The target is single-stranded DNA-binding protein: MNTLRNRVQLIGRLGSKVEIKNLDGGKTLGKVSMATNEYYKNQKGERVEETTWHNIVAWGKQADLLDKYTDKGSEIAIEGKLSNRSYEDKEGNKRYISEVVVQSILLMGDRKANVPAGAESEDDLPF

The starting nanobody, numbered sequentially along its chain, is: EVQLVESGGGLVQPGGSLTLSCAASGFDVEVFAMAWYRQAPGKKRELVAAINRLRPLRYMDSVKGRFTISRDNAKNSVYLQMNSLRAEDTAVYYCARSGAGRGTPTSWGQGTLVTVSS

This is the structural model for those sequences.
């Protein structure tokens, strides 16, 4: 299935404001790093945090949405695909990069403390 | 200004169907978790269904298989298709936008009344 062949879902925080480039032909390119954190208890019962950094690439509308709604530290969820590619640096050395090309964005957002009377949820997770 | 406007409520017989609509302005529904809540007289407001960009997440147990939440990003709108309606579905239905990553909403509509009665 195409949905199972190359699908990445990440929830994390942006490391910076998205970098926007307007390319020839009117295409918008956005690039940003994203940290995901995992927590576990080691054998001593201590909490350990592991952070993984991801290269995020967005095109067109998805770049515009990141630019409009996110900043350094924003928590977002994305779905996209893995793109592994190579390039030559200024010195002619071949370099490899793994990127996640965004297809969908969900803002995890900041809370507002304005809750209507009687509003409750037995399960409040959007995922 | 963030606004949510519900429509499509009304009087319907048991077993009938209604489609509720929620027109959003001031933000892009595409990037937020969206939900329908309802409040029956004398009861707490409760989550009915929730959707985000990635997939439908939740339905309350009593509506599974009967209600479907959906979204139209081009119209900036969210819908609730309600089938096989029952008397206990009678309530004011509210469209809501989720706030910070846990689902307590930060924006609400004014509500639309659904009455299921003979």
């Amino acid at each position: 299935m195409n949905t199972l062949r190359n699908r990445v879902q990440l929830i994390g925080r942006l490391g910076s404001k998205v970098e926007i480039k307007n390319l020839d032909g009117g295409k918008t390119l956005g690039k940003v790093s994203m940290a995901t954190n995992e927590y576990y208890k080691n054998q001593k019962g201590e909490r350990v945090e592991e952070t993984t950094w991801h290269n995020i690439v967005a095109w067109g509308k998805q770049a515009d949405l990141l630019d409009k709604y996110t900043d350094k530290g924003s928590e977002i969820a994305i779905e996209g695909k893995l793109s592994n590619r190579s390039y030559e640096d200024k010195e002619g050395n071949k370099r490899y990069i793994s990127e996640v090309v965004v297809q969908s964005i969900l803002l995890m957002g900041d809370r507002k403390a304005n809750v209507p009377a009687g509003a409750e949820s037995e399960d409040d997770l959007p995922f | 200004e963030v606004q949510l406007v519900e429509s499509g409520g009304g009087l319907v017989q048991p077993g009938g169907s209604l489609t509720l609509s929620c027109a959003a302005s001031g933000f892009d529904v595409e990037v937020f978790a969206m939900a329908w809540y309802r409040q029956a007289p004398g009861k707490k407001r409760e989550l009915v269904a929730a959707i985000n960009r990635l997939r439908p997440l939740r339905y309350m147990d009593s509506v599974k298989g009967r209600f479907t939440i959906s979204r139209d990003n081009a119209k900036n709108s969210v819908y609730l298709q309600m089938n096989s309606l029952r008397a206990e579905d009678t309530a004011v239905y509210y469209c809501a936008r989720s706030g910070a990553g846990r689902g307590t909403p930060t924006s609400w509509g004014q509500g639309t009344l659904v009455t299921v009665s003979s």

Nothing here is measured in a lab; all structures and outcomes are computer predictions.

What does A33P do in the binder's CDR1 loop, where Ala33 rests against target Pro126? The variant comes out far behind in the prediction, so the starting design remains the reference, the one to beat. No reliable pose emerges, perhaps because proline restricts the backbone and removes an amide hydrogen.

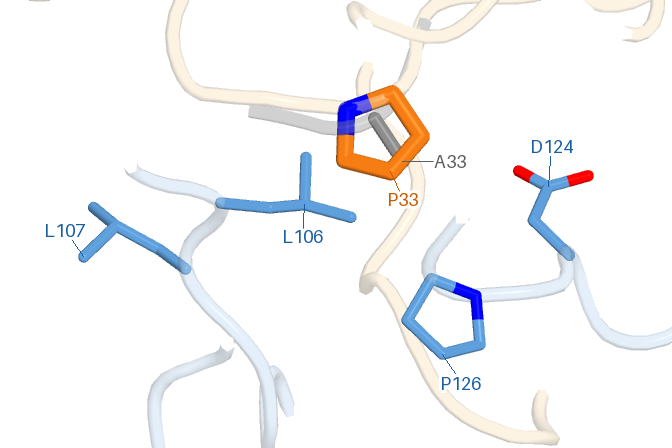
A33P near target Leu106, Leu107 and Pro126, with the old side chain gray, the new one orange and target residues blue. Throughout, dashed lines are the polar contacts of just the one model drawn; the description keeps to bonds found in a majority of the models.

How does D28W fare? Binder Asp28 touches target Leu65 and Tyr69, forms a salt bridge with Lys68 and hydrogen-bonds to Tyr69. The prediction puts this variant far behind, with no dependable placement. Tryptophan cannot pair charges with lysine and may be too bulky here.

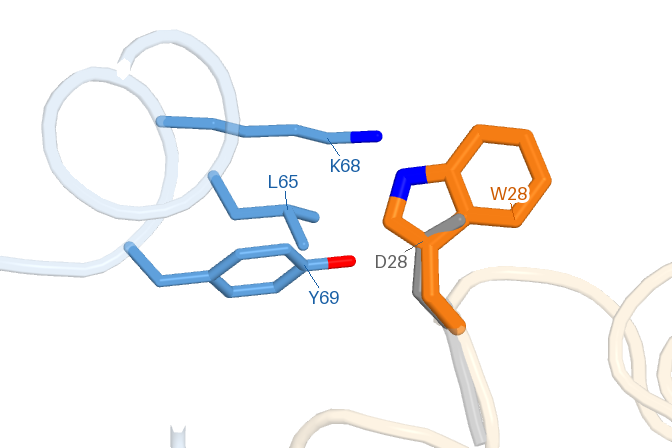
D28W laid onto the reference pose, beside target Leu65, Lys68 and Tyr69.

What about R58K in CDR2, where Arg58 forms a salt bridge with target Asp123? It comes out behind, and its pose is uncertain. Since lysine keeps the charge, arginine's reach or broader hydrogen-bonding group may matter.

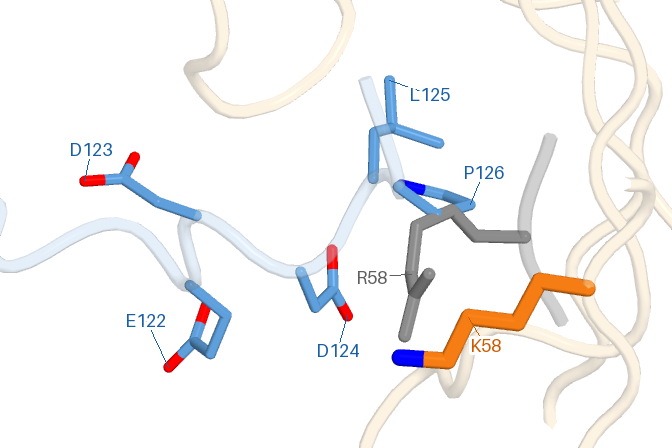
R58K beside the target stretch from Glu122 to Pro126.

What happens when V31Q and F32L come together? Binder Val31 nestles among target Leu65, Tyr69, Ile105 and Leu107, with a backbone hydrogen bond to Leu107, while binder Phe32 touches target Tyr69 and Leu107. The pair lands far behind and cannot be placed with confidence. Polar glutamine may suit this greasy patch poorly, and leucine may fill it less well, but neither is tested alone.

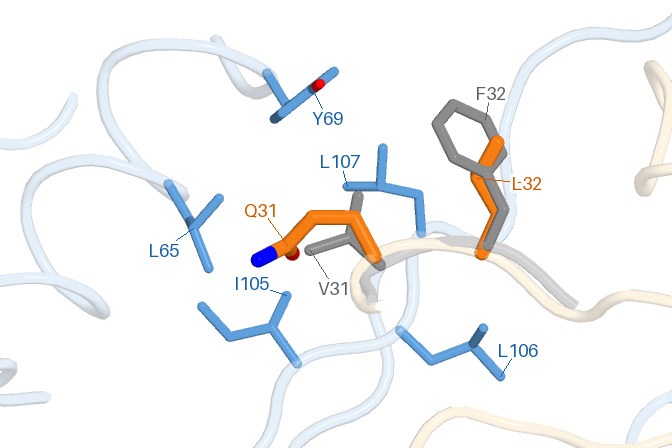
V31Q and F32L laid onto the reference pose, near target Leu65, Tyr69, Ile105 and Leu107.

And F27L with T106W? Binder Phe27 only grazes target Tyr69, and Thr106 in CDR3 has no lasting target contact. This variant also falls far behind, without a trustworthy pose. The contacts do not explain why, though altered loop shapes are possible.

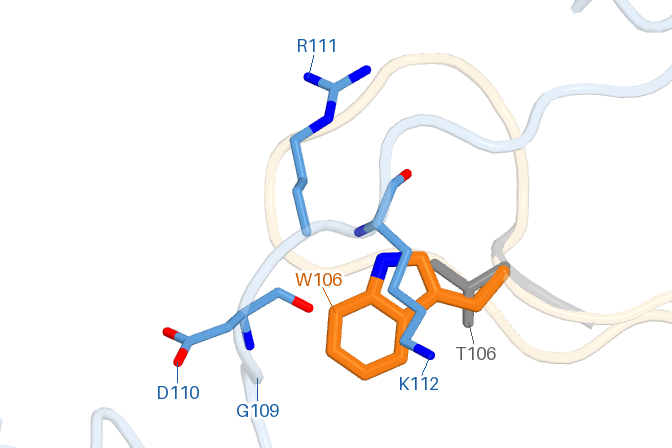
T106W laid onto the reference pose, near target Gly109 through Lys112.

What if F27R is paired with L57F? Binder Phe27 has only its light touch on target Tyr69, and binder Leu57 has no consistent target partner. The prediction leaves the pair far behind and its placement unresolved. Phe27 might support CDR1 from within, but both variants that replace it here carry a second mutation.

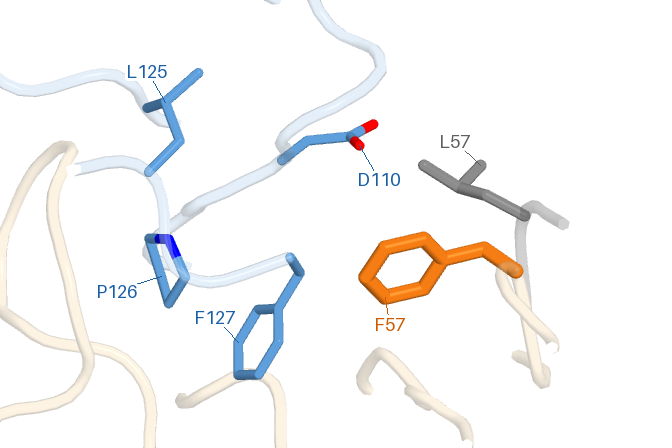
L57F with target Asp110, Leu125, Pro126 and Phe127.

How do S98V and G101R play out in CDR3? Binder Ser98 makes no regular target contact, and Gly101 just brushes target Met108, Gly109 and Pro126. The variant comes out ahead and becomes the reference. Arg101 forms a salt bridge with target Glu75 and the pose shifts, bringing binder Glu30 against target Leu65 and binder Ala100 against target Leu106. The charge pair is a plausible cause, although Val98, still without a steady partner, could help indirectly.

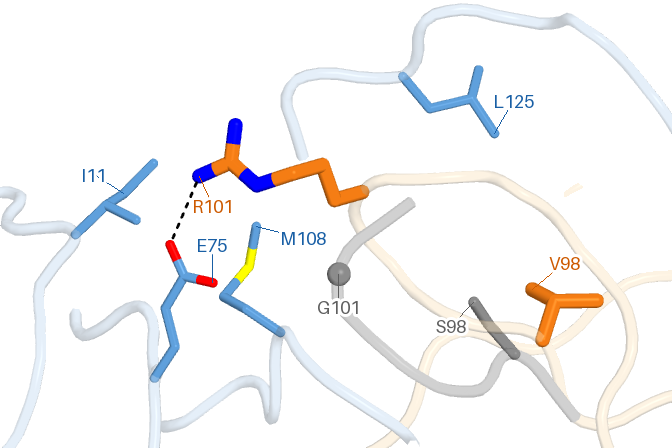
G101R and S98V with target Ile11, Glu75, Met108 and Leu125.

What does R53N change, given that binder Arg53 leans on target Ser104? It comes out far ahead in the prediction and is carried forward. Asn53 keeps that contact and adds a hydrogen bond to the backbone of target Ile105, while binder Arg55 now touches target Pro126 and bonds to its backbone. The short amide probably fits against this strand better than a long arginine.

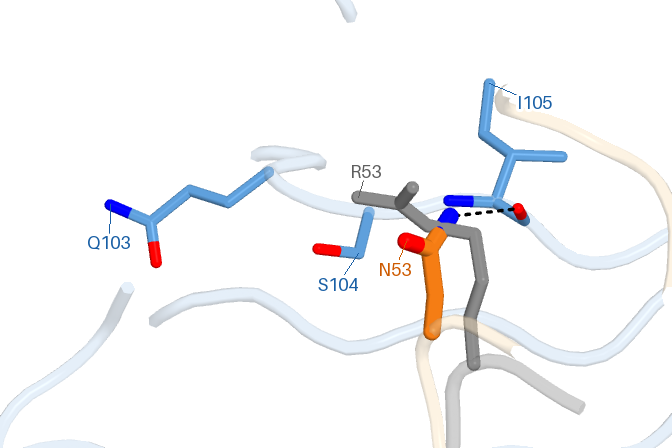
R53N beside target Gln103, Ser104 and Ile105.

Where does E30L land? Binder Glu30 pairs its charge with target Lys61, hydrogen-bonds to Gln62 and touches Leu65. The mutation ends up far behind, with no convincing pose. Leucine can make neither polar interaction with this helix, which likely accounts for the drop.

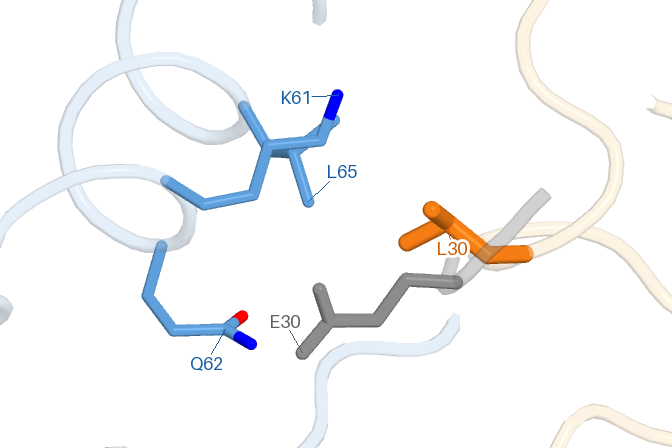
E30L beside target Lys61, Gln62 and Leu65.

What is the effect of R55H? Binder Arg55 lies against target Pro126 and Phe127 and bonds to the Pro126 backbone. The variant comes out about level, and the reference stays. His55 retains only the packing against Pro126, suggesting that the hydrogen bond is dispensable.

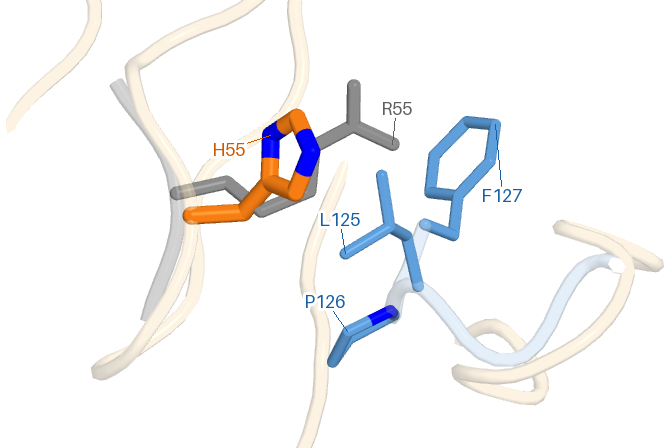
R55H beside target Leu125, Pro126 and Phe127.

How about L54D, where binder Leu54 sits on target Ala77, Ile78, Glu79 and Leu106? The prediction places it behind. Asp54 brings a negative charge close to target Glu79, binder Arg55 loses its contacts with the target's tail, and binder Arg101 nears the similarly charged target Arg13. Trading hydrophobic contact for repulsion is the likely cost.

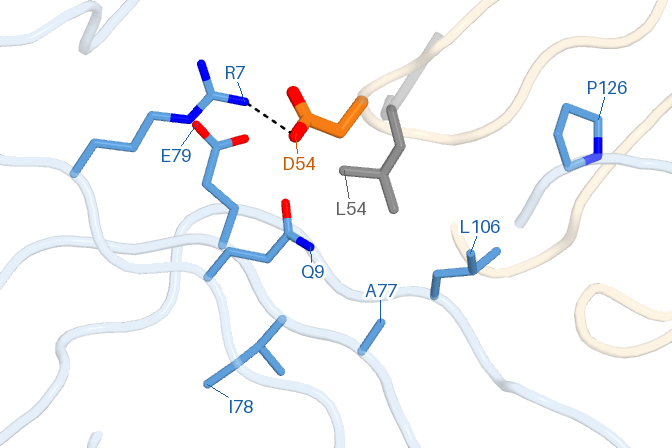
L54D with target Ala77, Ile78, Glu79 and Leu106.

What comes of combining D28W with L54H? Binder Asp28 engages target Leu65, Lys68 and Tyr69, while binder Leu54 covers the strand patch around target Ala77. The combination trails far behind and yields no reliable pose. D28W alone did the same to the starting design, so this says little about histidine at 54.

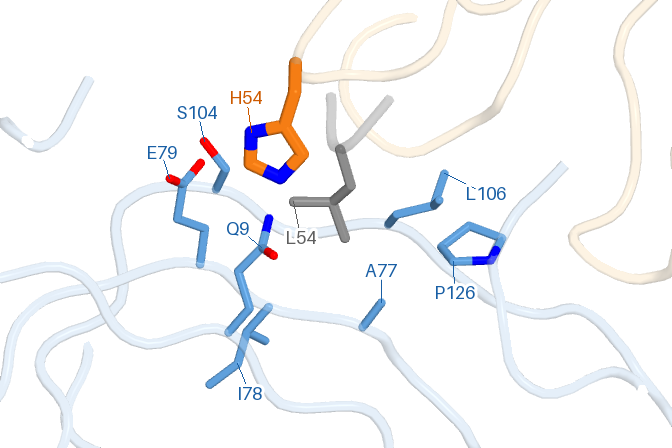
L54H laid onto the reference pose, near target Ala77, Ile78, Glu79 and Leu106.

How do F32M and R101Q fare together? Binder Phe32 touches target Tyr69 and Leu107. Binder Arg101 pairs with target Glu75, touches Met108 and bonds to the Asp123 backbone, while sitting near the positive Arg111. The variant comes out far behind. Met32 keeps only target Leu107, Gln101 keeps only target Met108, and binder Arg55 stops resting on target Pro126. The lost aromatic contact, the lost salt bridge or both could be responsible.

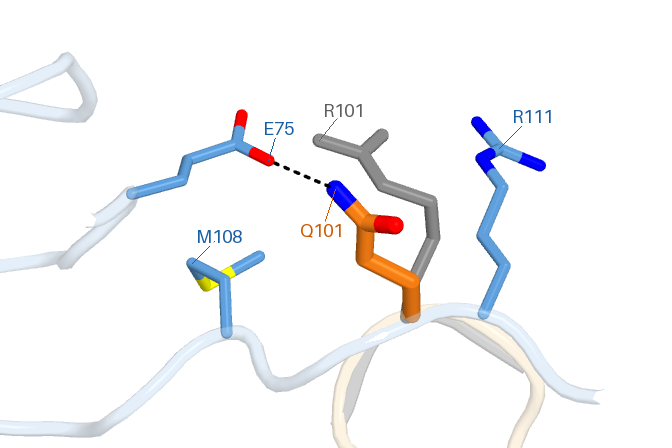
R101Q near target Glu75, Met108 and Arg111, with the reference binder laid onto the new pose.

What does G99N do, where binder Gly99 only skims target Phe127? It moves ahead in the prediction and becomes the reference. Asn99 lies against target Gly109 and hydrogen-bonds to both the backbone and side chain of Asp110, while binder Ala100 gains a backbone bond with target Met108. Binder Leu54 reaches target Gln9, and target Phe127 meets binder Ala35 while leaving Arg55. The added bonds plausibly fasten CDR3 along this target loop.

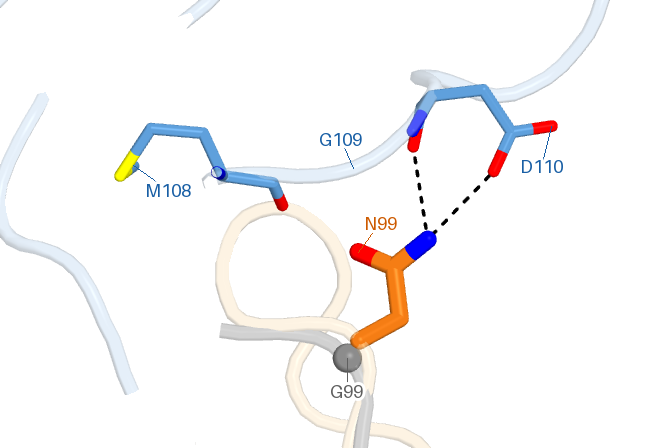
G99N beside target Met108, Gly109 and Asp110.

And R55F, now that binder Arg55 just bonds to the backbone of target Pro126? The result is roughly a tie, so arginine stays. Phe55 touches target Ile11, Leu106 and Phe127. Binder Ala33 and Asn52 replace Ala35 and Leu47 against target Phe127, and binder Glu30 loses its bond to target Gln62. Gains and losses may cancel.

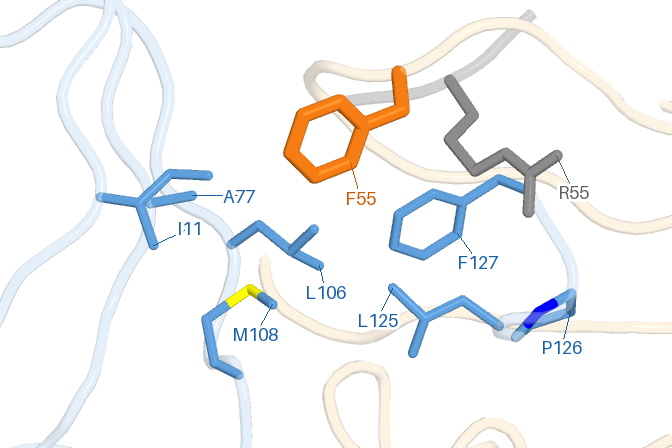
R55F with target Ile11, Leu106, Pro126 and Phe127.

What follows from F27K with N53H? Binder Phe27 grazes target Tyr69, while binder Asn53 touches target Ser104 and bonds to the Ile105 backbone. This pair comes out behind. In a shifted pose, Lys27 rests on target Tyr69, and His53 touches target Ser104, Ile105 and Leu106 without the hydrogen bond. Binder Phe32 loses target Tyr69, and binder Ala35 and Leu47 lose target Phe127. Either mutation could drive these losses.

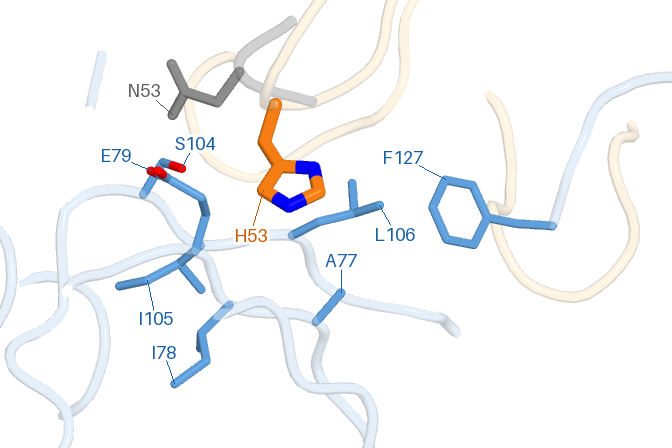
N53H with target Glu79, Ser104, Ile105 and Leu106.

The best design overall carries R53N, S98V, G99N and G101R, and comes out far ahead of the start with a confidently predicted interface: EVQLVESGGGLVQPGGSLTLSCAASGFDVEVFAMAWYRQAPGKKRELVAAINNLRPLRYMDSVKGRFTISRDNAKNSVYLQMNSLRAEDTAVYYCARVNARRGTPTSWGQGTLVTVSS

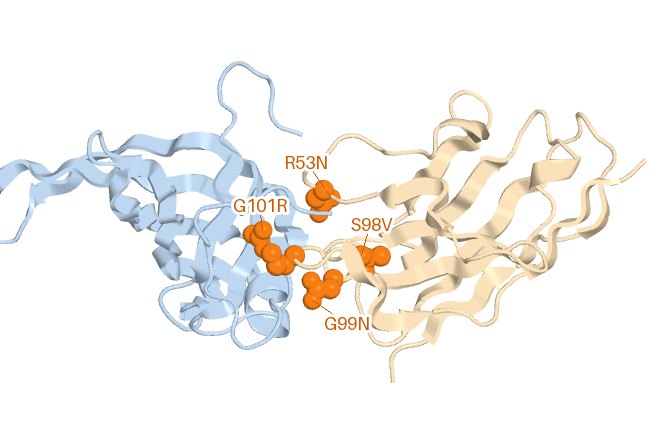
The final complex, with the target pale blue, the binder pale orange and side chains that differ from the start as orange spheres.

For this target, the predictions favor a CDR1 with acidic Asp28 and Glu30 facing target Lys68 and Lys61, and hydrophobic Val31 and Phe32 covering target Tyr69 and Leu107. In CDR2, they favor a short amide at 53 to reach the target backbone, leucine at 54 and arginine at 58, while position 55 accepts arginine, histidine or phenylalanine. In CDR3, they favor Asn99 bonding to target Asp110, along with Arg101 pairing with target Glu75 and Val98 touching target Phe127 in the final model. The evidence for positions 31, 32, 98 and 101 comes only from paired mutations.

The predictions argue against proline at 33, replacing the CDR1 acids with large hydrophobic residues, and putting a negative charge beside target Glu79. Binder Phe27 is also safest left alone, since every variant that changes it comes out behind, though always with another mutation alongside.